The target is the ribosome-binding ATPase YchF from Salmonella enterica, possibly a single domain of it: MRTFFTAGSDEDRAWTFHAGYKAPQAAGVIHTDFEKGFIKAEVYNCEDLFLYKTEQKVKEAGKLRMEGKEYVVQDGDIMHFRFNV

The starting binder is a nanobody: DVQLVESGGGLVQPGGSLRLSCAYSGSSVRLGIADWYRQAPGKERELVAGIKTNLRTGADSTNYADSVKGRFTISRDSAKNTVYLQMNSLKPEDTAVYYCNALLFRGRTLSNYWGQGTQVTVSS

This is the structural model for those sequences.
């Protein structure tokens, strides 16, 4: 079992997922309706956040990525999902 | 900016009731999911109750920790941008700080928010 986080303004929330999940499947962990509505996610990893200290510095380092439906979610990913709603 | 504010905590006798509120502020926000967590001193934060919206139909689904089933009820009022936790038949082991967590849509983007917590104390 591995962990991804939903991004927030102050504190993130952890979610448990199985290795090999793609981004829509990870969204489905939050809510089953979210898998089908997935468009894309902004993704960075907590290891890069630890290294660069802030989300802005992570972005400046080129580690904040826009990922689509085929992205395989990694342990420690911090994700900001966008949906067709 | 979006904020979550819990209220309704307090001191209550065993067997009593309290209703917690979690109000979320912000123009044009829609609830995706909300959960109530609690944390007693020296313990890990635990999930108490959750509510998930069906964005198409508006019908909600709910889930509860085994320790609170039949005593606690999660609900929401979308007109008031508020999630509730009705707590009945309270026991001393329900004593904790209760936190609201919500994932809210602003447009197409789902973002995570936590409230500050509200203390519930169940004591003789």
């Amino acid at each position: 079992m591995r962990t991804f986080f939903t991004a927030g303004s102050d504190e993130d929330r952890a979610w448990t997922f199985h290795a090999g999940y793609k981004a829509p499947q990870a969204a489905g962990v939050i809510h089953t309706d979210f898998e089908k509505g997935f468009i894309k996610a902004e993704v960075y990893n907590c290891e890069d956040l630890f290294l660069y200290k802030t989300e802005q510095k992570v972005k400046e380092a080129g580690k904040l990525r826009m990922e689509g439906k085929e992205y395989v979610v990694q342990d420690g990913d911090i994700m900001h999902f966008r949906f067709n709603v | 900016d979006v904020q979550l504010v819990e209220s309704g905590g307090g001191l209550v006798q065993p067997g009593g009731s309290l209703r917690l509120s979690c109000a979320y502020s912000g123009s044009s926000v829609r609830l995706g999911i909300a959960d109530w967590y609690r944390q007693a001193p020296g313990k890990e934060r635990e999930l108490v109750a959750g509510i998930k919206t069906n964005l198409r139909t508006g019908a909600d689904s709910t889930n509860y920790a085994d320790s609170v089933k039949g005593r606690f009820t999660i609900s929401r009022d979308s007109a008031k941008n508020t999630v509730y936790l009705q707590m009945n038949s309270l026991k001393p082991e329900d004593t904790a700080v209760y936190y609201c967590n919500a994932l809210l849509f602003r447009g197409r983007t789902l973002s995570n928010y936590w409230g500050q917590g509200t203390q519930v104390t169940v004591s003789s």

Numbering runs sequentially along each chain, without an antibody scheme. All structures and binding effects described here come from a prediction model, not from experiments.

The site spans target strands (T6, R13, W15, H80 to F83), a helical stretch around I30 and F34, and adjoining loops. The binder's CDR3 pairs its backbone with target A7, F81 and F83, while CDR1 and CDR2 meet target H31 and framework residues reach target E11 and R13. Each trial modifies the current lead, the best design so far.

## Trial 1

What does L110I, in CDR3, do to the starting design?

Computed binding goes down sharply, and the mutation is dropped. Binder L110 rests against target F34 and F83 and pairs its backbone with target F81. With isoleucine, the binder cannot be placed reliably. Branching nearer the backbone may be awkward in this particular design, but the contacts do not establish a cause.

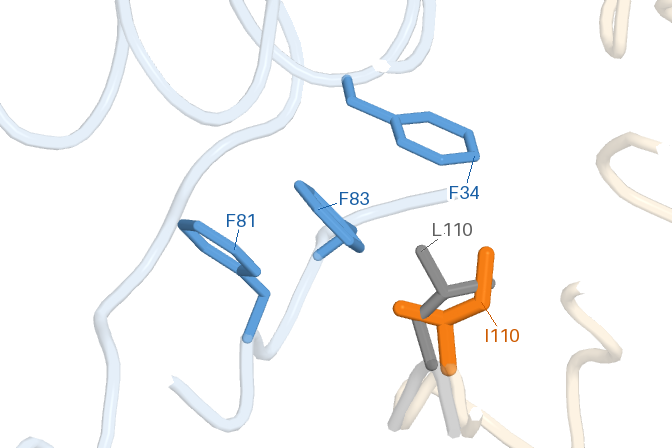
L110I beside target F34, F81 and F83, with the old side chain gray, the new one orange and target residues blue. The close-ups each come from a single predicted structure, whose polar contacts are dashed; some don't hold up in repeat predictions, and the text doesn't count them.

## Trial 2

How does D35K in CDR1 fare alongside F105G and L110F in CDR3?

The variant scores far below the current lead. Binder D35 had formed a salt bridge with target R13, while F105 and L110 covered target F34 and F83. No dependable complex emerges. Charge repulsion, a lost ring and crowding are all plausible, and cannot be separated here.

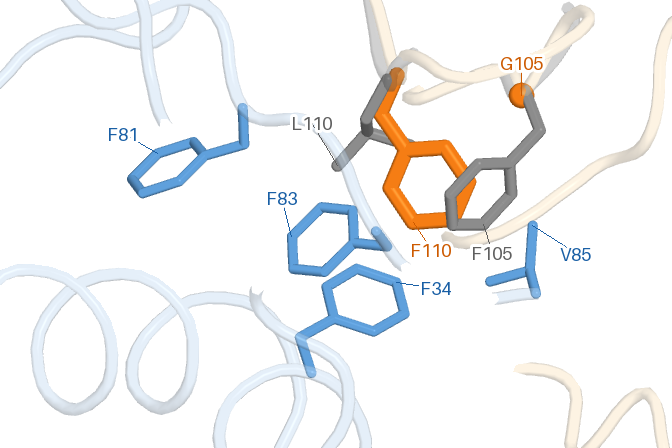
L110F and F105G, overlaid on the earlier design's pose, with target F34, F81, F83 and V85.

## Trial 3

What follows from G32F and I33L in CDR1, with S111R in CDR3?

The modelled interaction gets much weaker, and the binder's position becomes uncertain. In the current lead, G32 grazes target H31 and F34, I33 lies against target W15 and H31, and S111 hydrogen-bonds to target H80. A ring replacing glycine might distort CDR1, though any of the three could be responsible.

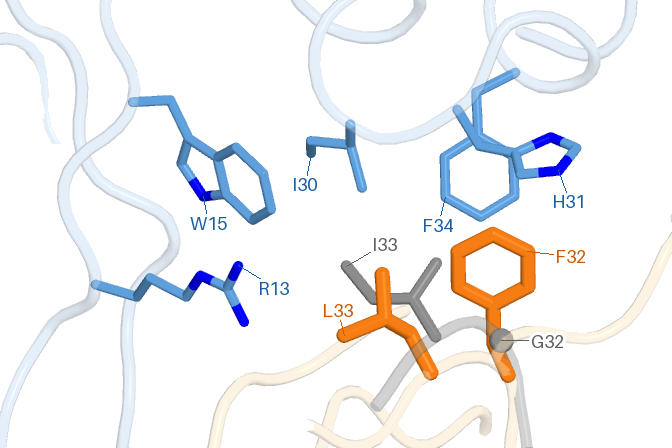
I33L and G32F near target W15, I30, H31 and F34.

## Trial 4

Where do N54K in CDR2 and L103M and R108P in CDR3 leave the design?

Computed binding is about unchanged, so none is kept. Binder K54 gains a salt bridge to target D33, and M103 touches target T6, W15 and I30 as leucine did. P108 retains the backbone hydrogen bond to target F83 but loses the packing there. Gains and losses may cancel.

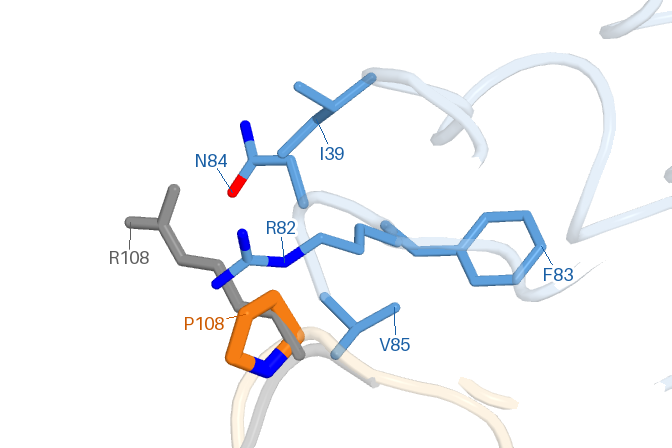
R108P with target R82, F83, N84 and V85.

## Trial 5

What is the effect of N112P in CDR3?

It scores below the current lead, with no trustworthy placement. Binder N112 had touched target T6 and R13 and hydrogen-bonded to the backbone of target A7 and E11. Proline has neither a backbone NH nor a polar side chain, so it probably cannot sustain those bonds.

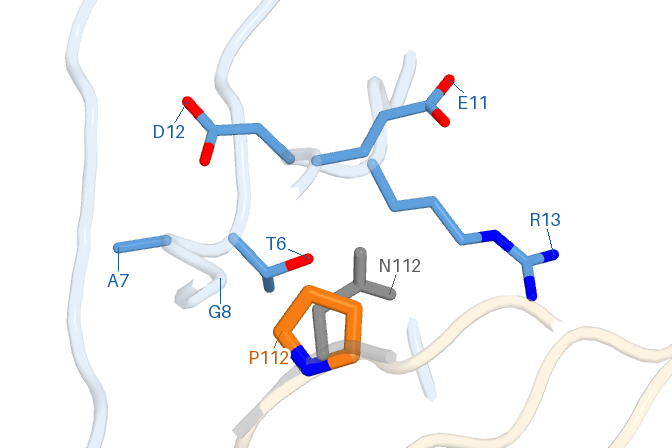
N112P among target T6, A7, E11 and R13.

## Trial 6

How do K52L and N54K in CDR2 combine with R106S in CDR3?

Computed binding goes far down, and the model settles on no clear complex. Binder K52 had hydrogen-bonded to the backbone of target I30 and leaned on target H31. Leucine cannot make that side-chain bond. Since R106 had no stable contact and N54K was tolerated in trial 4, K52L is the likeliest cause, though it is not isolated.

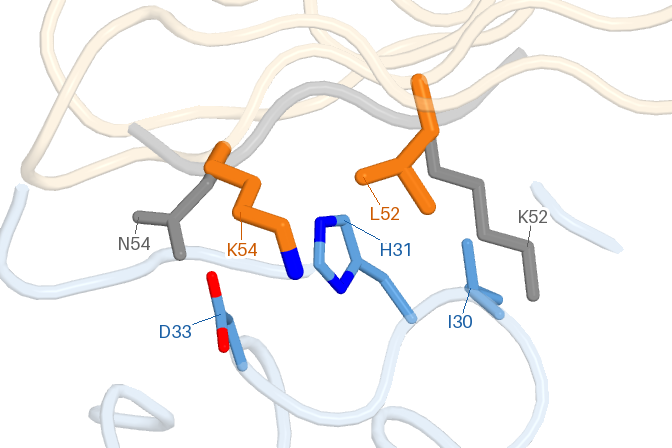
K52L and N54K facing target I30, H31 and D33.

## Trial 7

What happens with S111Y in CDR3?

The modelled interaction gets much stronger, and this becomes the current lead. Serine's hydrogen bond to target H80 gives way to a ring lying against target G8 and H80. Next door, binder N112 gains packing with target A7 and a backbone bond to target G8, while R108 shifts its packing from target F83 to V85. The tyrosine plausibly spans two parts of the site and steadies CDR3.

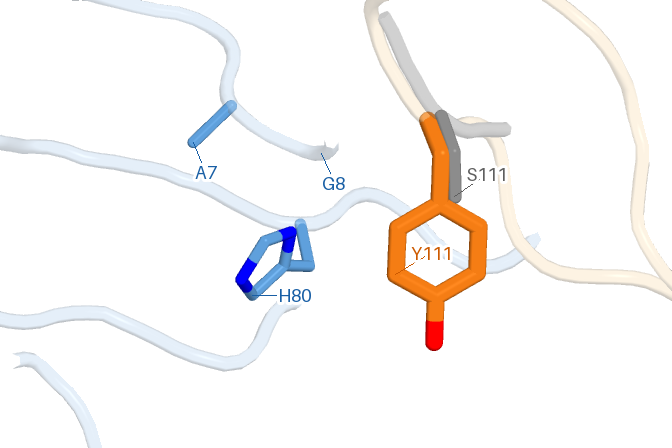
S111Y with target A7, G8 and H80.

## Trial 8

How does the design respond to R108L in CDR3?

It scores far below the current lead. Binder L108 keeps the backbone bond to target F83 but touches target R82 instead of V85, and N112 loses a backbone bond to target S9. These modest changes do not fully explain the drop, especially as proline was tolerated here within trial 4.

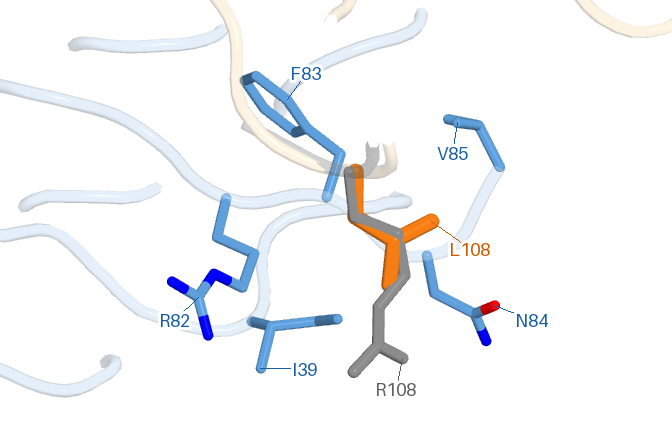
R108L alongside target R82, F83, N84 and V85.

## Trial 9

What comes of K52S in CDR2 with N112Y and Y113H in CDR3?

Computed binding goes down steeply, leaving no reliable arrangement. Binder N112 had paired with the backbone of target A7, G8 and S9, Y113 had covered the last two, and K52 had bonded to target I30. Serine may be too short at 52 and tyrosine too bulky at 112, but their shares are unknown.

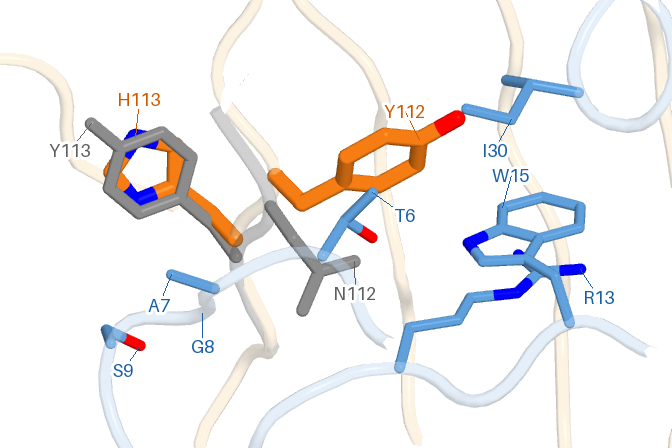
N112Y and Y113H near target T6, A7, G8 and S9.

## Trial 10

How does L110Y in CDR3 compare with the current lead?

The modelled interaction gets far weaker, and the binding geometry is unresolved. Leucine had fitted against target F34 and F83 while its backbone bonded to target F81. A large ring probably cannot do both, a reading consistent with L110F in trial 2.

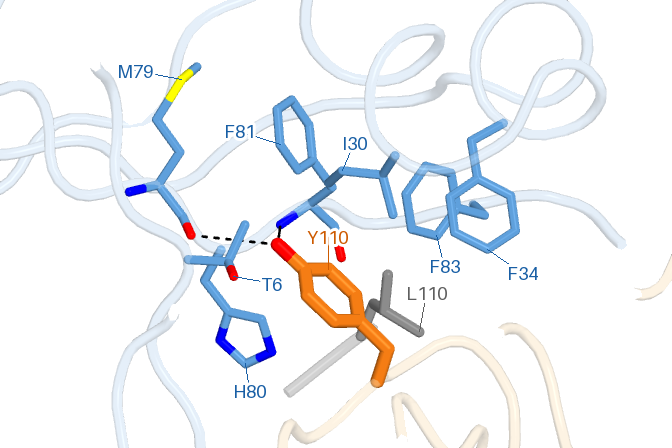
L110Y amid target I30, F34, F81 and F83.

## Trial 11

What do I33V in CDR1 and T109K and N112Q in CDR3 do together?

They score far below the current lead. Binder V33 loses target W15 and I30, though it touches target F34. K109 forms a salt bridge with target E42 but sits near the positive target R82. Q112 bonds to the backbone of target G8 and R13, yet the backbone pairing with target A7 through S9 is gone. That loss may matter most, although all three mutations carry possible costs.

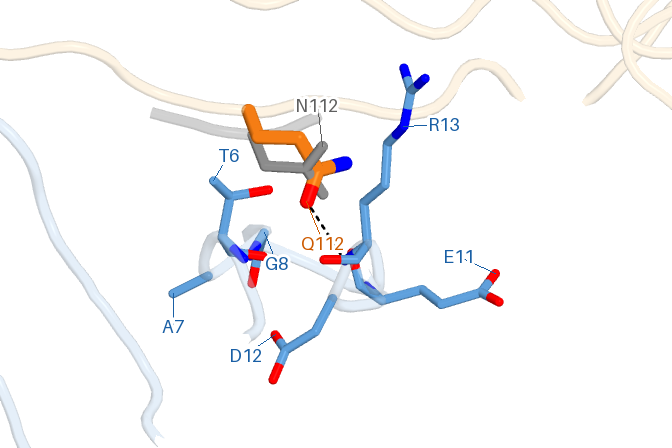
N112Q beside target T6, A7, G8 and R13.

## Trial 12

What results from V29I in CDR1 with K52R and N54K in CDR2?

Computed binding goes up, and all three join the current lead. Binder R52 keeps lysine's contacts with target I30 and H31, despite approaching the like charge of target R13. K54 only brushes target D33, and I29 makes no lasting contact. Binder I33 gains packing against target F34, but the contacts offer no clear explanation, and no single mutation can take the credit.

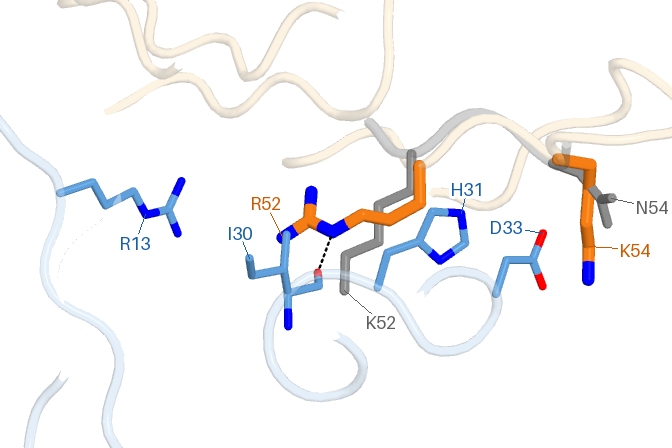
K52R and N54K with target R13, I30, H31 and D33.

## Trial 13

How does N101W in CDR3 turn out?

The modelled interaction gets much weaker. Asparagine's hydrogen bond to target R13 is replaced by packing against target R13 and W15. Meanwhile binder I33 loses target W15, Y37 loses its packing with target R13, and R52 loses its bond to target I30. The bulky indole seems to win its contacts by displacing its neighbours.

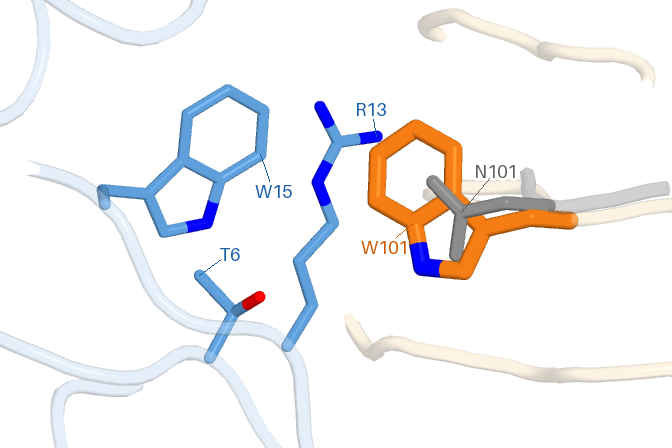
N101W next to target T6, R13 and W15.

## Trial 14

What does L103Q in CDR3 change?

It scores above the current lead and replaces it. Leucine had touched target T6, W15 and I30. Glutamine stays against target W15, gives up target I30 and hydrogen-bonds to target T6. The spot appears to reward a polar partner for the threonine hydroxyl, which neither leucine nor the methionine of trial 4 supplies.

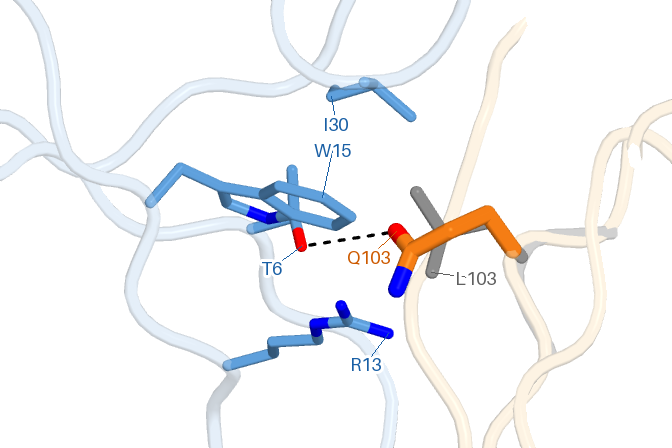
L103Q among target T6, R13, W15 and I30.

## Trial 15

What does L110I in CDR3 do in the current lead?

Computed binding holds roughly level, and leucine stays. Binder I110 keeps target F34 and F83 and the backbone bond to target F81, but loses target I30. The same mutation was very costly in trial 1, so the changes adopted since then probably help the interface absorb a small difference in shape.

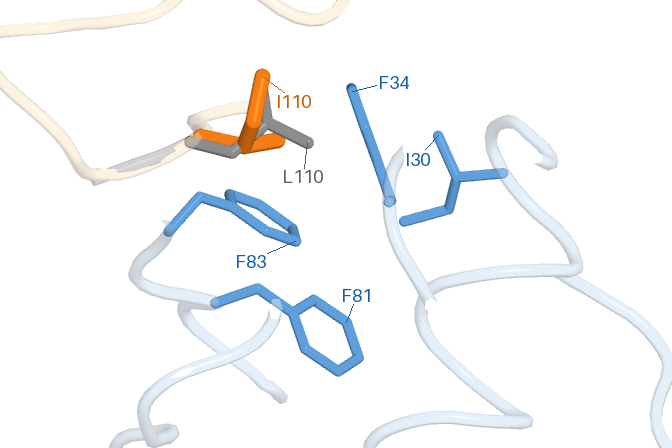
L110I with target I30, F34, F81 and F83.

## Trial 16

Where does I33Q in CDR1, with N101D and F105W in CDR3, take the design?

It scores far below the current lead and cannot be positioned with confidence. Binder I33 had nestled among target W15, I30, H31 and F34, N101 had bonded to target R13, and F105 had covered target F34, F83 and V85. Aspartate could in principle suit the arginine, but polarity at 33 or bulk at 105 may outweigh any benefit.

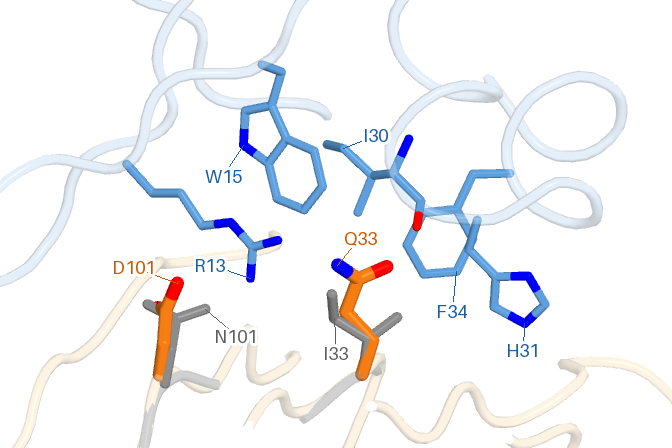
I33Q and N101D, overlaid on the earlier design's pose, with target R13, W15, I30, H31 and F34.

## Trial 17

What is the outcome of I33A in CDR1 with R108G and L110E in CDR3?

Computed binding goes down heavily, and the binder shifts on the target. Its A33 makes no stable contact, and G108 keeps only the backbone bond to target F83, losing target R82, N84 and V85. E110 still pairs with target F81 but leaves target I30, F34 and F83 for T6 and H80. Backbone bonds apparently cannot make up for so much lost packing.

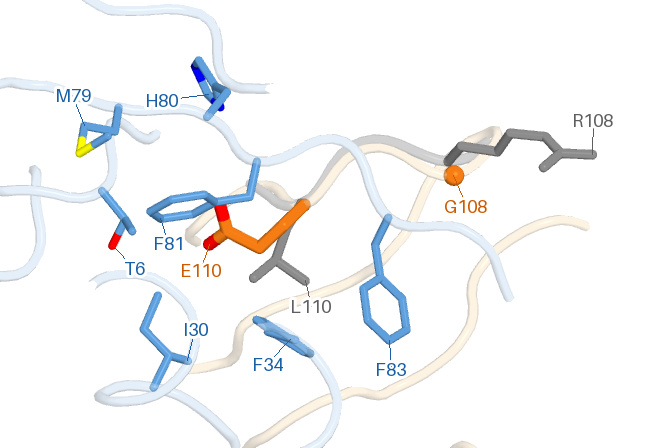
L110E and R108G near target T6, F34, H80, F81 and F83.

## What the target wants

The best design comes from trial 14, carries V29I, K52R, N54K, L103Q and S111Y, and scores far above the start with a confidently predicted interface: DVQLVESGGGLVQPGGSLRLSCAYSGSSIRLGIADWYRQAPGKERELVAGIRTKLRTGADSTNYADSVKGRFTISRDSAKNTVYLQMNSLKPEDTAVYYCNAQLFRGRTLYNYWGQGTQVTVSS

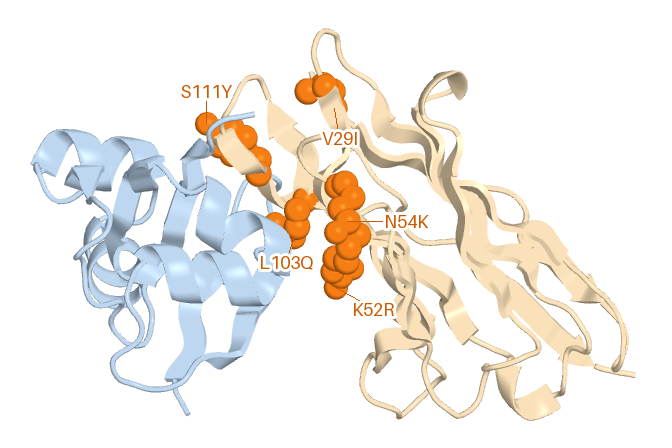
The final complex, with the target pale blue, the binder pale orange and side chains that differ from the start as orange spheres.

The predictions favor a CDR3 whose backbone pairs with target F83 and F81 through binder positions 108 and 110, and with target A7 to S9 through N112. Around that pairing they favor hydrophobic side chains, binder I33, L55, F105 and L110, over the patch centred on target F34. The clearest individual gains are tyrosine at 111, spanning target G8 and H80, and glutamine at 103, bonding to target T6.

The favored polar contacts set binder D35, Y37 and N101 around target R13, and binder R45 against target E11. Long basic side chains suit 52 and 108. Binder K54 forms a salt bridge with target D33 in the final model, though its own contribution is never isolated.

The predictions disfavor tryptophan at 101, leucine at 108, tyrosine at 110 and proline at 112. Less certainly, since the mutations come in groups, they argue against replacing I33, reversing the charge at 35, shortening 52, charging 110 or enlarging 112. Even a conservative swap such as L110I depends on the rest of the design.